# Mutating a minibinder against a mycobacterial polyketide cyclase

The target was a polyketide cyclase from Mycobacterium.

Target sequence: MTSEFRVERVTSAAPELIYSILAEAAAWKEWAPLVSYSELVRQGTPDPLGAGAVRRIGGLGFLRVDEEILESRPPHYHRYTAVRGIPVSNYLGEVHLDPAEGGTRLVWTGSFEPRVPGSGRLLATSLGLVIGAIANRAIALAERDASTR

Starting binder: QDRKEDLFNLVVFVLIAAAVFKKDNGNKLTEEQLSKVKHKFHRAIKNAFKVSNSDDEDLEEAIIDAVDSILDR

Computed backbone of the complex, before any changes:
């Protein structure tokens, strides 16, 4: 019943820059594909962007996904759950940003139980494409910012 | 009732995923690559309807057509 997705990318950008792009929930609408709404609806403690933070991300005005940060270890790692929007249960997402040959290896995984019977493969495919596009855009932004140094 | 809301959110998310993929990959895909993505969606949609024991063939085909329309532009 558990379904999974995995996205892996390699970039010359530093982990700190990619981490900050992903962690700044309110700024997602400025760069993330088809995101028209983005907000930090609850601050974490003691880190406002860390454990306990809730981000709300929405696209096209139809679907909004709320995600709670469960663990944050800047600049290399954060783990989160999805609490509303996508029809899944027990969603666990993880982002790893590890040093790799002159840059960073980004690994973004998720696991979940589909709420609609038989939708596991469809959701895994769809999430993989969406997360893949988000990763591509975050990396592109990070690489542009790094090139101005 | 809960199932209807979950199904609606599923359809919306699938269409969003197709649109995001198209925007991210745009005109960079070969005809073969585009066909592979379409078939991946088609199989996943058909499997979801089969496992859920749904006999709404019109809805299934409408979702498939919407995905194709998004990916084809």
């Amino acid at each position: 019943m558990t379904s999974e997705f995995r996205v892996e990318r390699v970039t010359s950008a530093a982990p700190e820059l990619i981490y900050s792009i992903l962690a700044e929930a309110a700024a997602w609408k400025e760069w993330a594909p088809l995101v028209s709404y983005s907000e930090l609806v609850r601050q974490g403690t003691p880190d406002p962007l860390g454990a306990g933070a809730v981000r709300r991300i929405g696209g096209l005005g139809f679907l909004r996904v709320d995600e709670e940060i469960l663990e944050s270890r800047p600049p290399h790692y954060h783990r989160y759950t999805a609490v509303r929007g996508i029809p899944v249960s027990n969603y666990l997402g993880e982002v790893h940003l590890d040093p790799a040959e002159g840059g960073t290896r980004l690994v973004w995984t998720g696991s979940f139980e589909p709420r609609v019977p038989g939708s596991g493969r469809l959701l895994a495919t769809s999430l993989g494409l969406v997360i893949g596009a988000i990763a591509n855009r975050a990396i592109a932004l990070a690489e542009r910012d790094a090139s101005t140094r | 009732q809960d199932r209807k809301e979950d199904l609606f959110n599923l359809v919306v998310f699938v269409l969003i995923a197709a649109a995001v993929f198209k925007k991210d990959n745009g005109n960079k895909l070969t005809e073969e690559q585009l066909s592979k993505v379409k078939h991946k969606f088609h199989r996943a949609i058909k499997n979801a309807f089969k496992v859920s024991n749904s006999d709404d063939e019109d809805l299934e085909e409408a979702i498939i057509d919407a995905v194709d329309s998004i990916l084809d532009r």

All structures and binding outcomes here were predicted computationally, and none was measured in an experiment.

## Design 1: F13A

Binder F13, in helix 1, lay against target L63, I86, S126, L127 and V130. Cutting it to alanine was predicted to impair binding severely. A13 only grazed target S126, so the ring had probably filled a largely hydrophobic pocket that a methyl group could not. The starting binder remained the baseline.

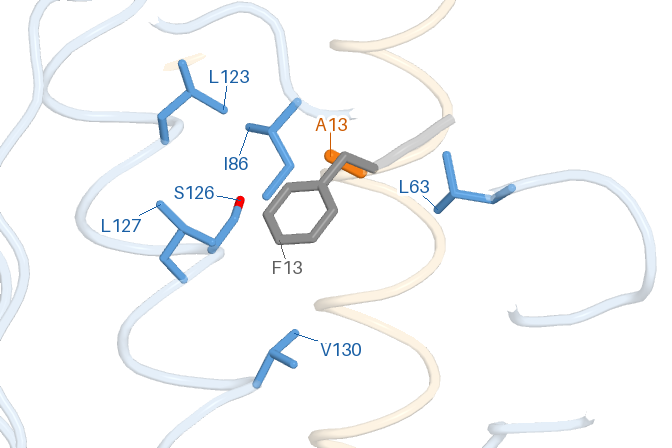
F13A beside target L63, I86, S126, L127 and V130, with the old side chain gray, the new one orange and target residues blue. Dashes in these pictures mark polar contacts in a single prediction; the text follows the consensus of the predictions, so the two can differ.

## Design 2: F8A

Binder F8, also in helix 1, had no stable contact with the target. Predicted affinity was essentially unchanged with alanine, and the mutation was not kept. A8 made no stable contact either, suggesting that this ring contributed little to the interface.

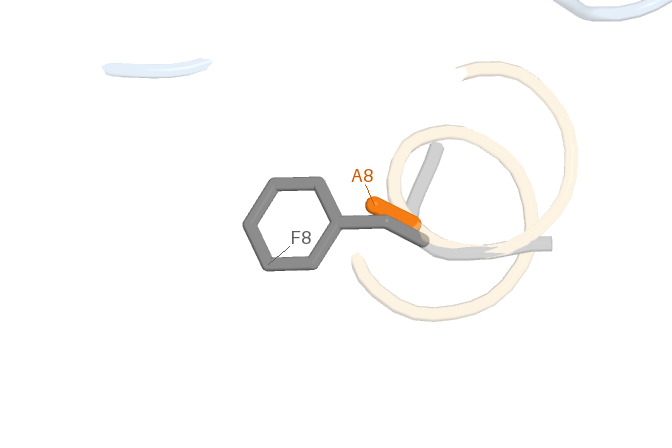
F8A, with no target residue near enough to draw.

## Design 3: L10H

Histidine replaced binder L10, which sat in helix 1 among target V116, S119, L122 and L123. This design was predicted to bind far more weakly. It could not be placed reliably on the target, but a polar ring plausibly suited this greasy patch poorly.

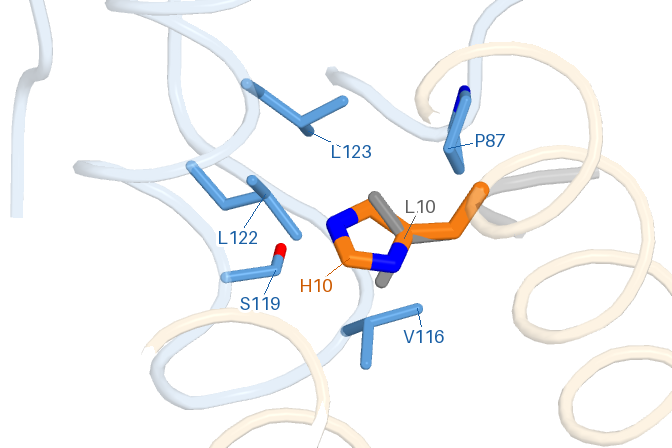
L10H with target P87, V116, S119, L122 and L123.

## Design 4: L7Q, L10Y and A44L

Binder L7 brushed target V116, L10 occupied its hydrophobic patch, and A44 in helix 2 met target R121 and L122. Together, the mutations decreased predicted affinity.

Q7 stayed marginal, Y10 traded target L123 for P87, and L44 added target T125. Binder N9 lost its hydrogen bond to the target's G85 backbone. Tyrosine may have fitted the leucine site badly, though its effect was not isolated.

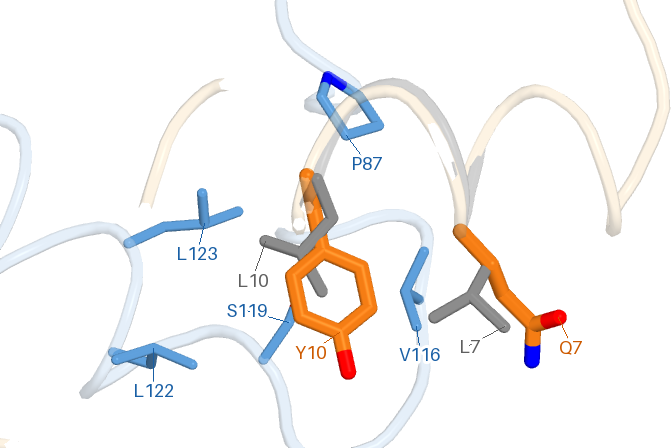
L10Y and L7Q near target P87, V116, S119, L122 and L123.

## Design 5: N53L

Binder N53 was a loop residue without a lasting target contact. With leucine there, the binder was predicted to bind more tightly and became the baseline. L53 also stayed off the target, while nearby binder V51 gained contact with target P117. A local adjustment was possible, but the contacts offered no direct explanation.

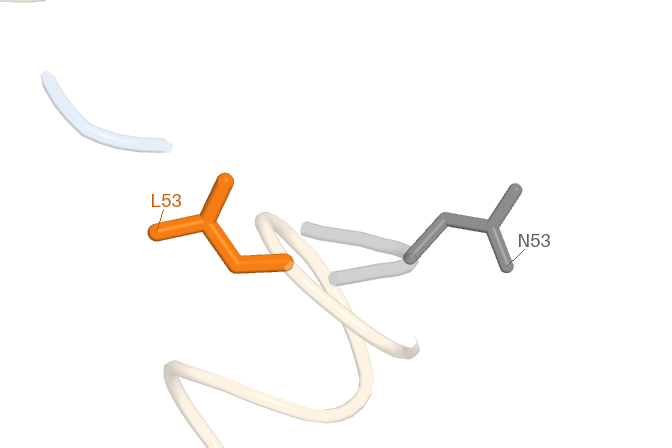
N53L, with the old binder overlaid on the new pose and no target residue close enough to show.

## Design 6: Q1E, A17T and K40H

Binder Q1 lay free of the target, A17 in helix 1 touched target S126, and K40 in helix 2 touched target T125. Predicted affinity fell sharply.

E1 remained free, H40 kept target T125, and T17 added target L129 and V130. The extra contacts did not explain the loss. A branched, polar threonine might have crowded the site or strained the helix, but any of the mutations could have contributed.

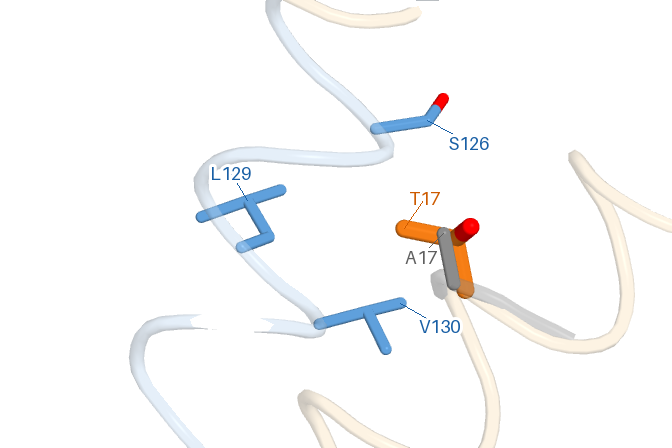
A17T with target S126, L129 and V130.

## Design 7: V12W

Tryptophan replaced binder V12, a helix 1 residue that skimmed target L63. Predicted binding stayed about the same, and valine was retained. W12 rested against target G61, perhaps too superficially for its large ring to help.

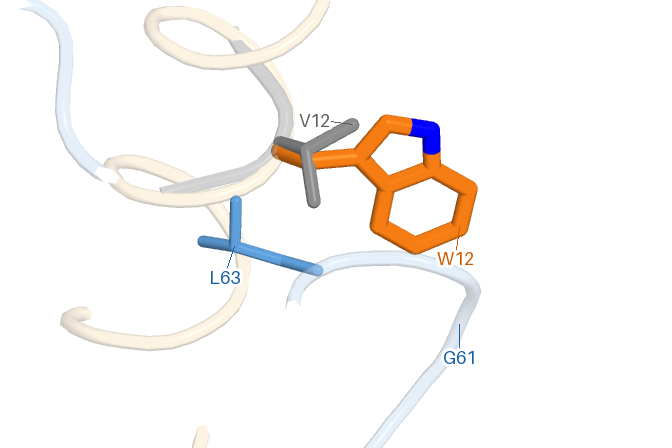
V12W beside target G61 and L63.

## Design 8: A19V

Binder A19, in helix 1, was just within reach of target L34. Valine made no appreciable difference to predicted affinity and was not adopted. V19 met L34 more fully, and binder K23 no longer lay near the like-charged target R137, but these changes apparently counted for little.

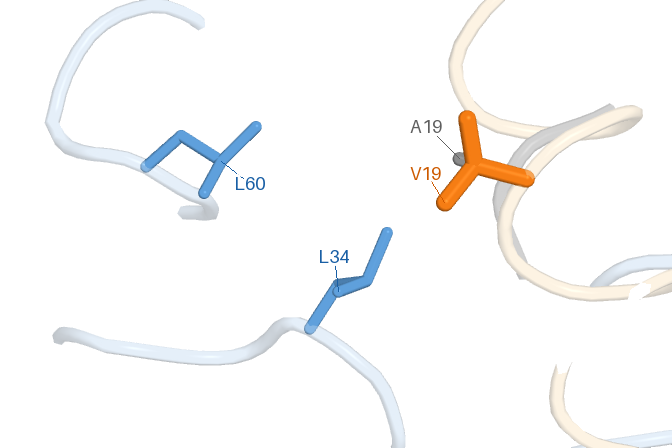
A19V near target L34 and L60.

## Design 9: L10F, K23L and V51F

Alongside binder L10, this design mutated K23, which touched target L34 near R137, and V51 in helix 2, which touched target P117 and G118. The combination was predicted to bind much more weakly.

F10 lost target V116, F51 lost target P117, and binder K40 and A44 lost target T125 and R121, respectively. L23 kept its contact without the charge repulsion. The larger rings may have disturbed the fit, though the blame could not be apportioned.

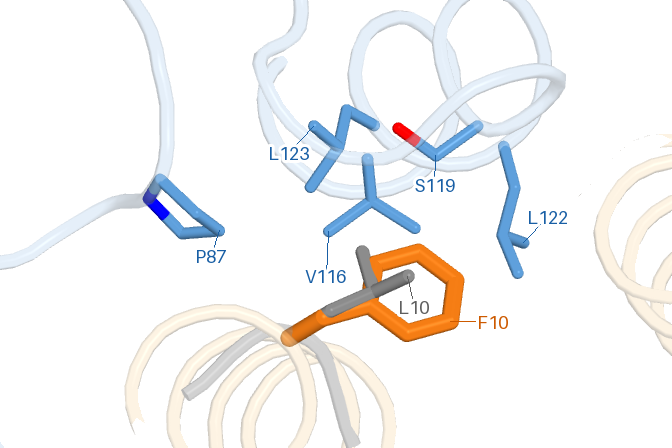
L10F among target P87, V116, S119, L122 and L123.

## Design 10: L10F, D24T and K40L

Here L10F came with mutations at binder K40, next to target T125, and D24 in helix 1. D24 touched target A133, hydrogen-bonded to N136 and formed a salt bridge with R137. A large decrease in predicted affinity followed.

T24 lost both polar interactions, L40 disengaged, and F10 again lost target V116. Removing the carboxylate was a plausible cost, but it was never tested alone.

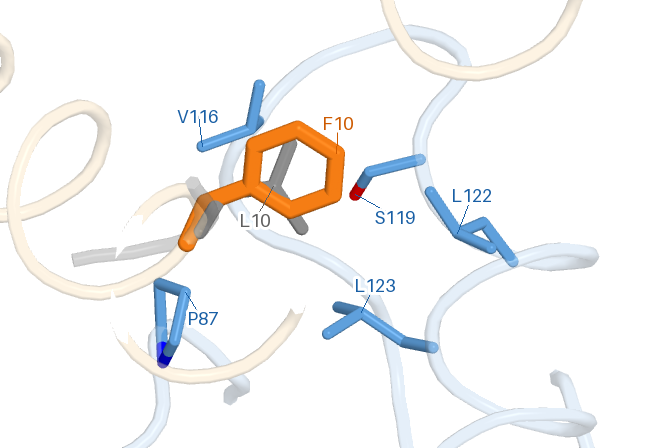
L10F and the surrounding target P87, V116, S119, L122 and L123.

## Design 11: S52V

Binder S52, at the end of helix 2, hydrogen-bonded to the backbone of target P117. Valine was predicted to impair binding. V52 touched target V116 and P117, while binder L10 lost target L122. Nonpolar contact apparently could not replace the hydroxyl's bond.

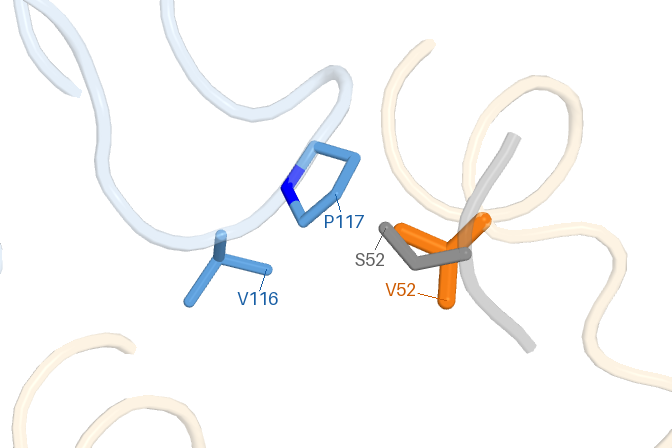
S52V beside target V116 and P117.

## Design 12: F21M

Binder F21, in helix 1, leaned on target L129. Predicted affinity decreased with methionine. M21 still reached L129, so the difference may have lain in how well a flexible chain covered it compared with a flat, rigid ring.

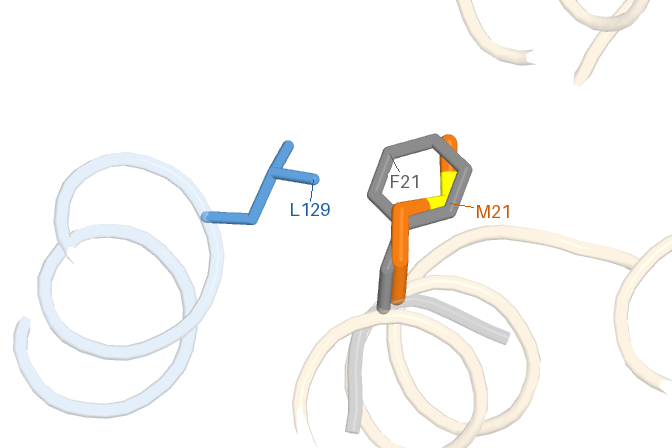
F21M with target L129.

## Design 13: S52A

Alanine removed the hydroxyl from binder S52, the hydrogen-bond partner of target P117. The binder was predicted to bind more weakly. A52 touched P117 without bonding to it. Since both a small and a larger nonpolar residue fell short, the missing bond was the likely common cause.

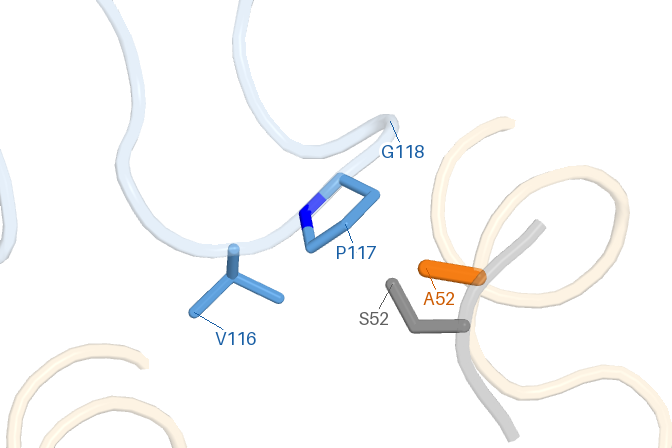
S52A near target V116, P117 and G118.

## Design 14: L10V

Valine shortened binder L10 in the patch formed by target V116, S119, L122 and L123. This lowered predicted affinity. V10 gained target P87 but lost L122, and binder F13 lost target V130. The site seemed to need leucine's shape and reach as well as its hydrophobicity.

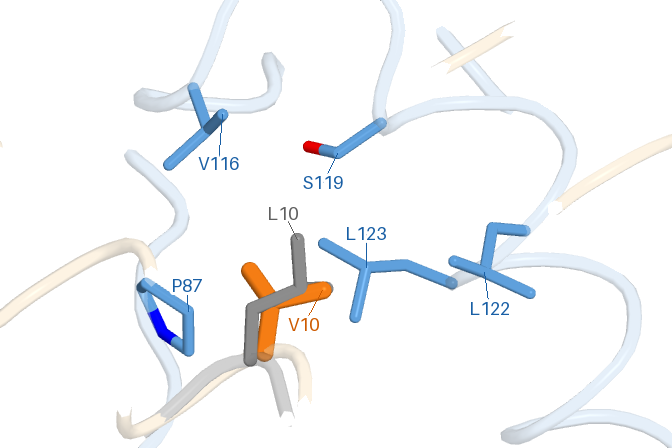
L10V with target P87, V116, S119, L122 and L123.

## Design 15: F21R

Arginine replaced the binder's F21 ring against target L129. It was predicted to impair binding greatly. R21 kept that contact, but binder D24 lost its salt bridge to target R137. A positive charge probably suited the leucine surface poorly and may have disrupted the nearby ion pair, consistent with a greater penalty than methionine's.

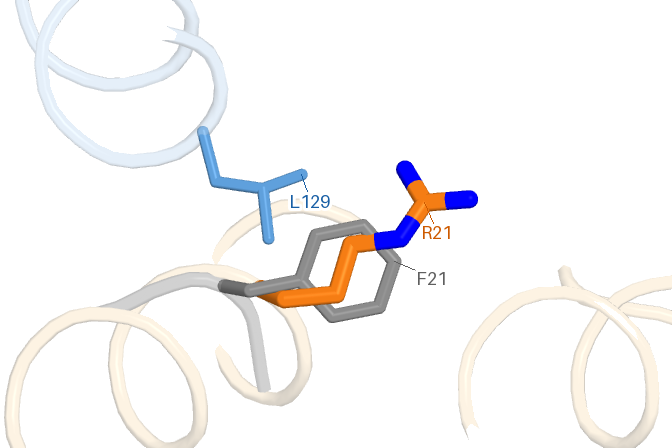
F21R beside target L129.

## Design 16: V14A

Binder V14, in helix 1, touched target L122. Alanine increased predicted affinity and joined N53L in the baseline. A14 still met L122, while binder F41 gained target L122 and T125, and binder L7 settled against target V116. The smaller side chain may have let both helices sit more snugly.

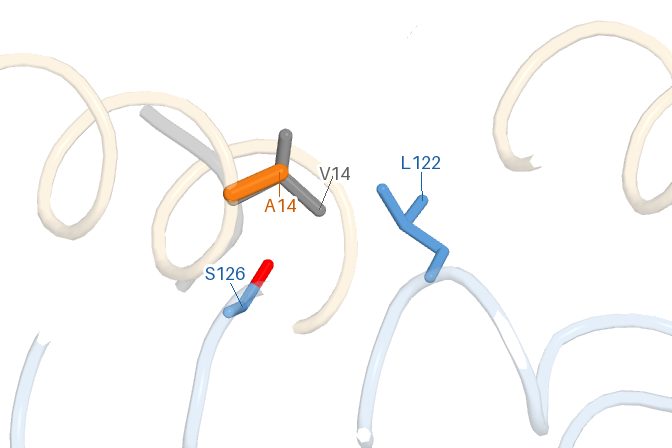
V14A with target L122 and S126.

## Design 17: S52V

Valine was tried again on the new baseline, where binder S52 still bonded to the target's P117 backbone. This time the design was predicted to bind far more weakly. V52 touched only P117, and binder N9 lost target L63. The lost hydrogen bond again seemed the likeliest reason.

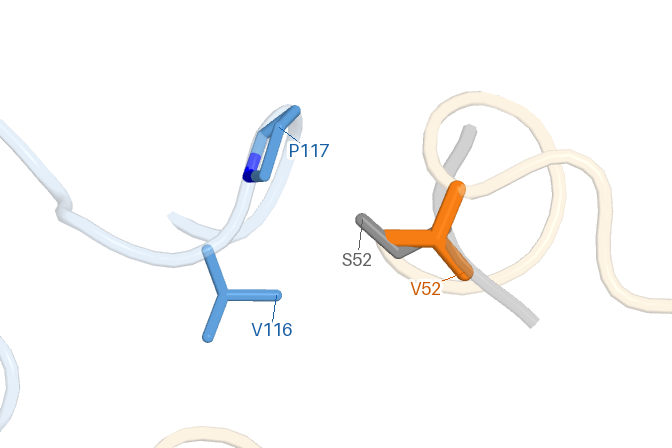
S52V near target V116 and P117.

## Design 18: I16F, A44E and A48M

Binder I16, in helix 1, touched target L60. In helix 2, A44 met target R121 and L122, and A48 shared a backbone-to-backbone hydrogen bond with target G118. The mutations were together predicted to improve binding, and all were kept.

F16 spread across target L34, G59, L60, L63 and V130. E44 kept alanine's contacts and added a hydrogen bond to target T125, while M48 lay along target V116, G118, S119 and L122. Fuller hydrophobic coverage and the new bond probably outweighed the losses, which included the bond from binder N9 to target G85. No single mutation could be credited.

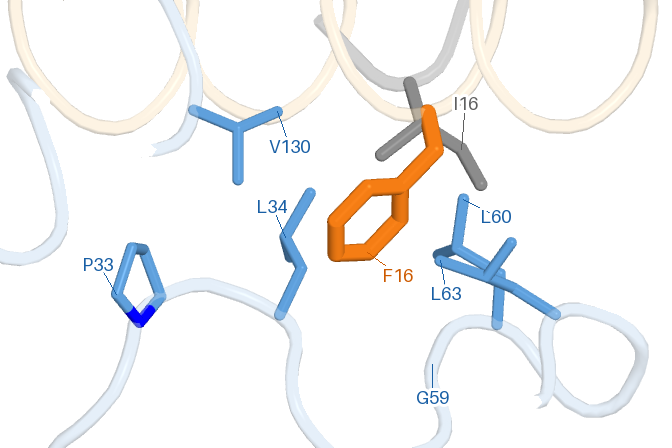
I16F among target P33, L34, G59, L60, L63 and V130.

## The best design and what the predictions favored

Design 18 was the best overall, carrying V14A, I16F, A44E, A48M and N53L. It was predicted to bind far more tightly than the starting binder.

Final sequence: QDRKEDLFNLVVFALFAAAVFKKDNGNKLTEEQLSKVKHKFHREIKNMFKVSLSDDEDLEEAIIDAVDSILDR

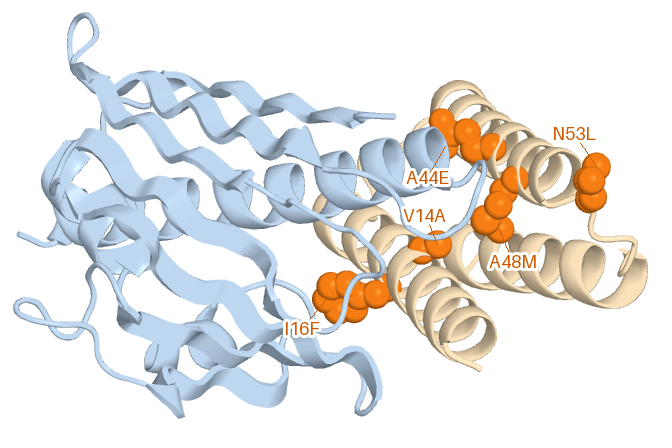
The whole final complex, with the target pale blue, the binder pale orange and side chains that differ from the start as orange spheres.

The predictions favored a closely fitted hydrophobic face on the binder: L10 against target V116, L122 and L123, F13 among target L63, I86, L127 and V130, and F21 on target L129. A small alanine was preferred at position 14, while F16, E44 and M48 helped as a set. L53 helped for no clear reason.

At the edges, they favored binder S52 for its hydrogen bond to the target's P117 backbone and, less certainly, D24 for its interactions with target N136 and R137. They argued against cutting F13 to alanine, replacing L10 with a polar, shorter or probably an aromatic residue, exchanging F21 for a flexible or positively charged chain, and removing the S52 hydroxyl.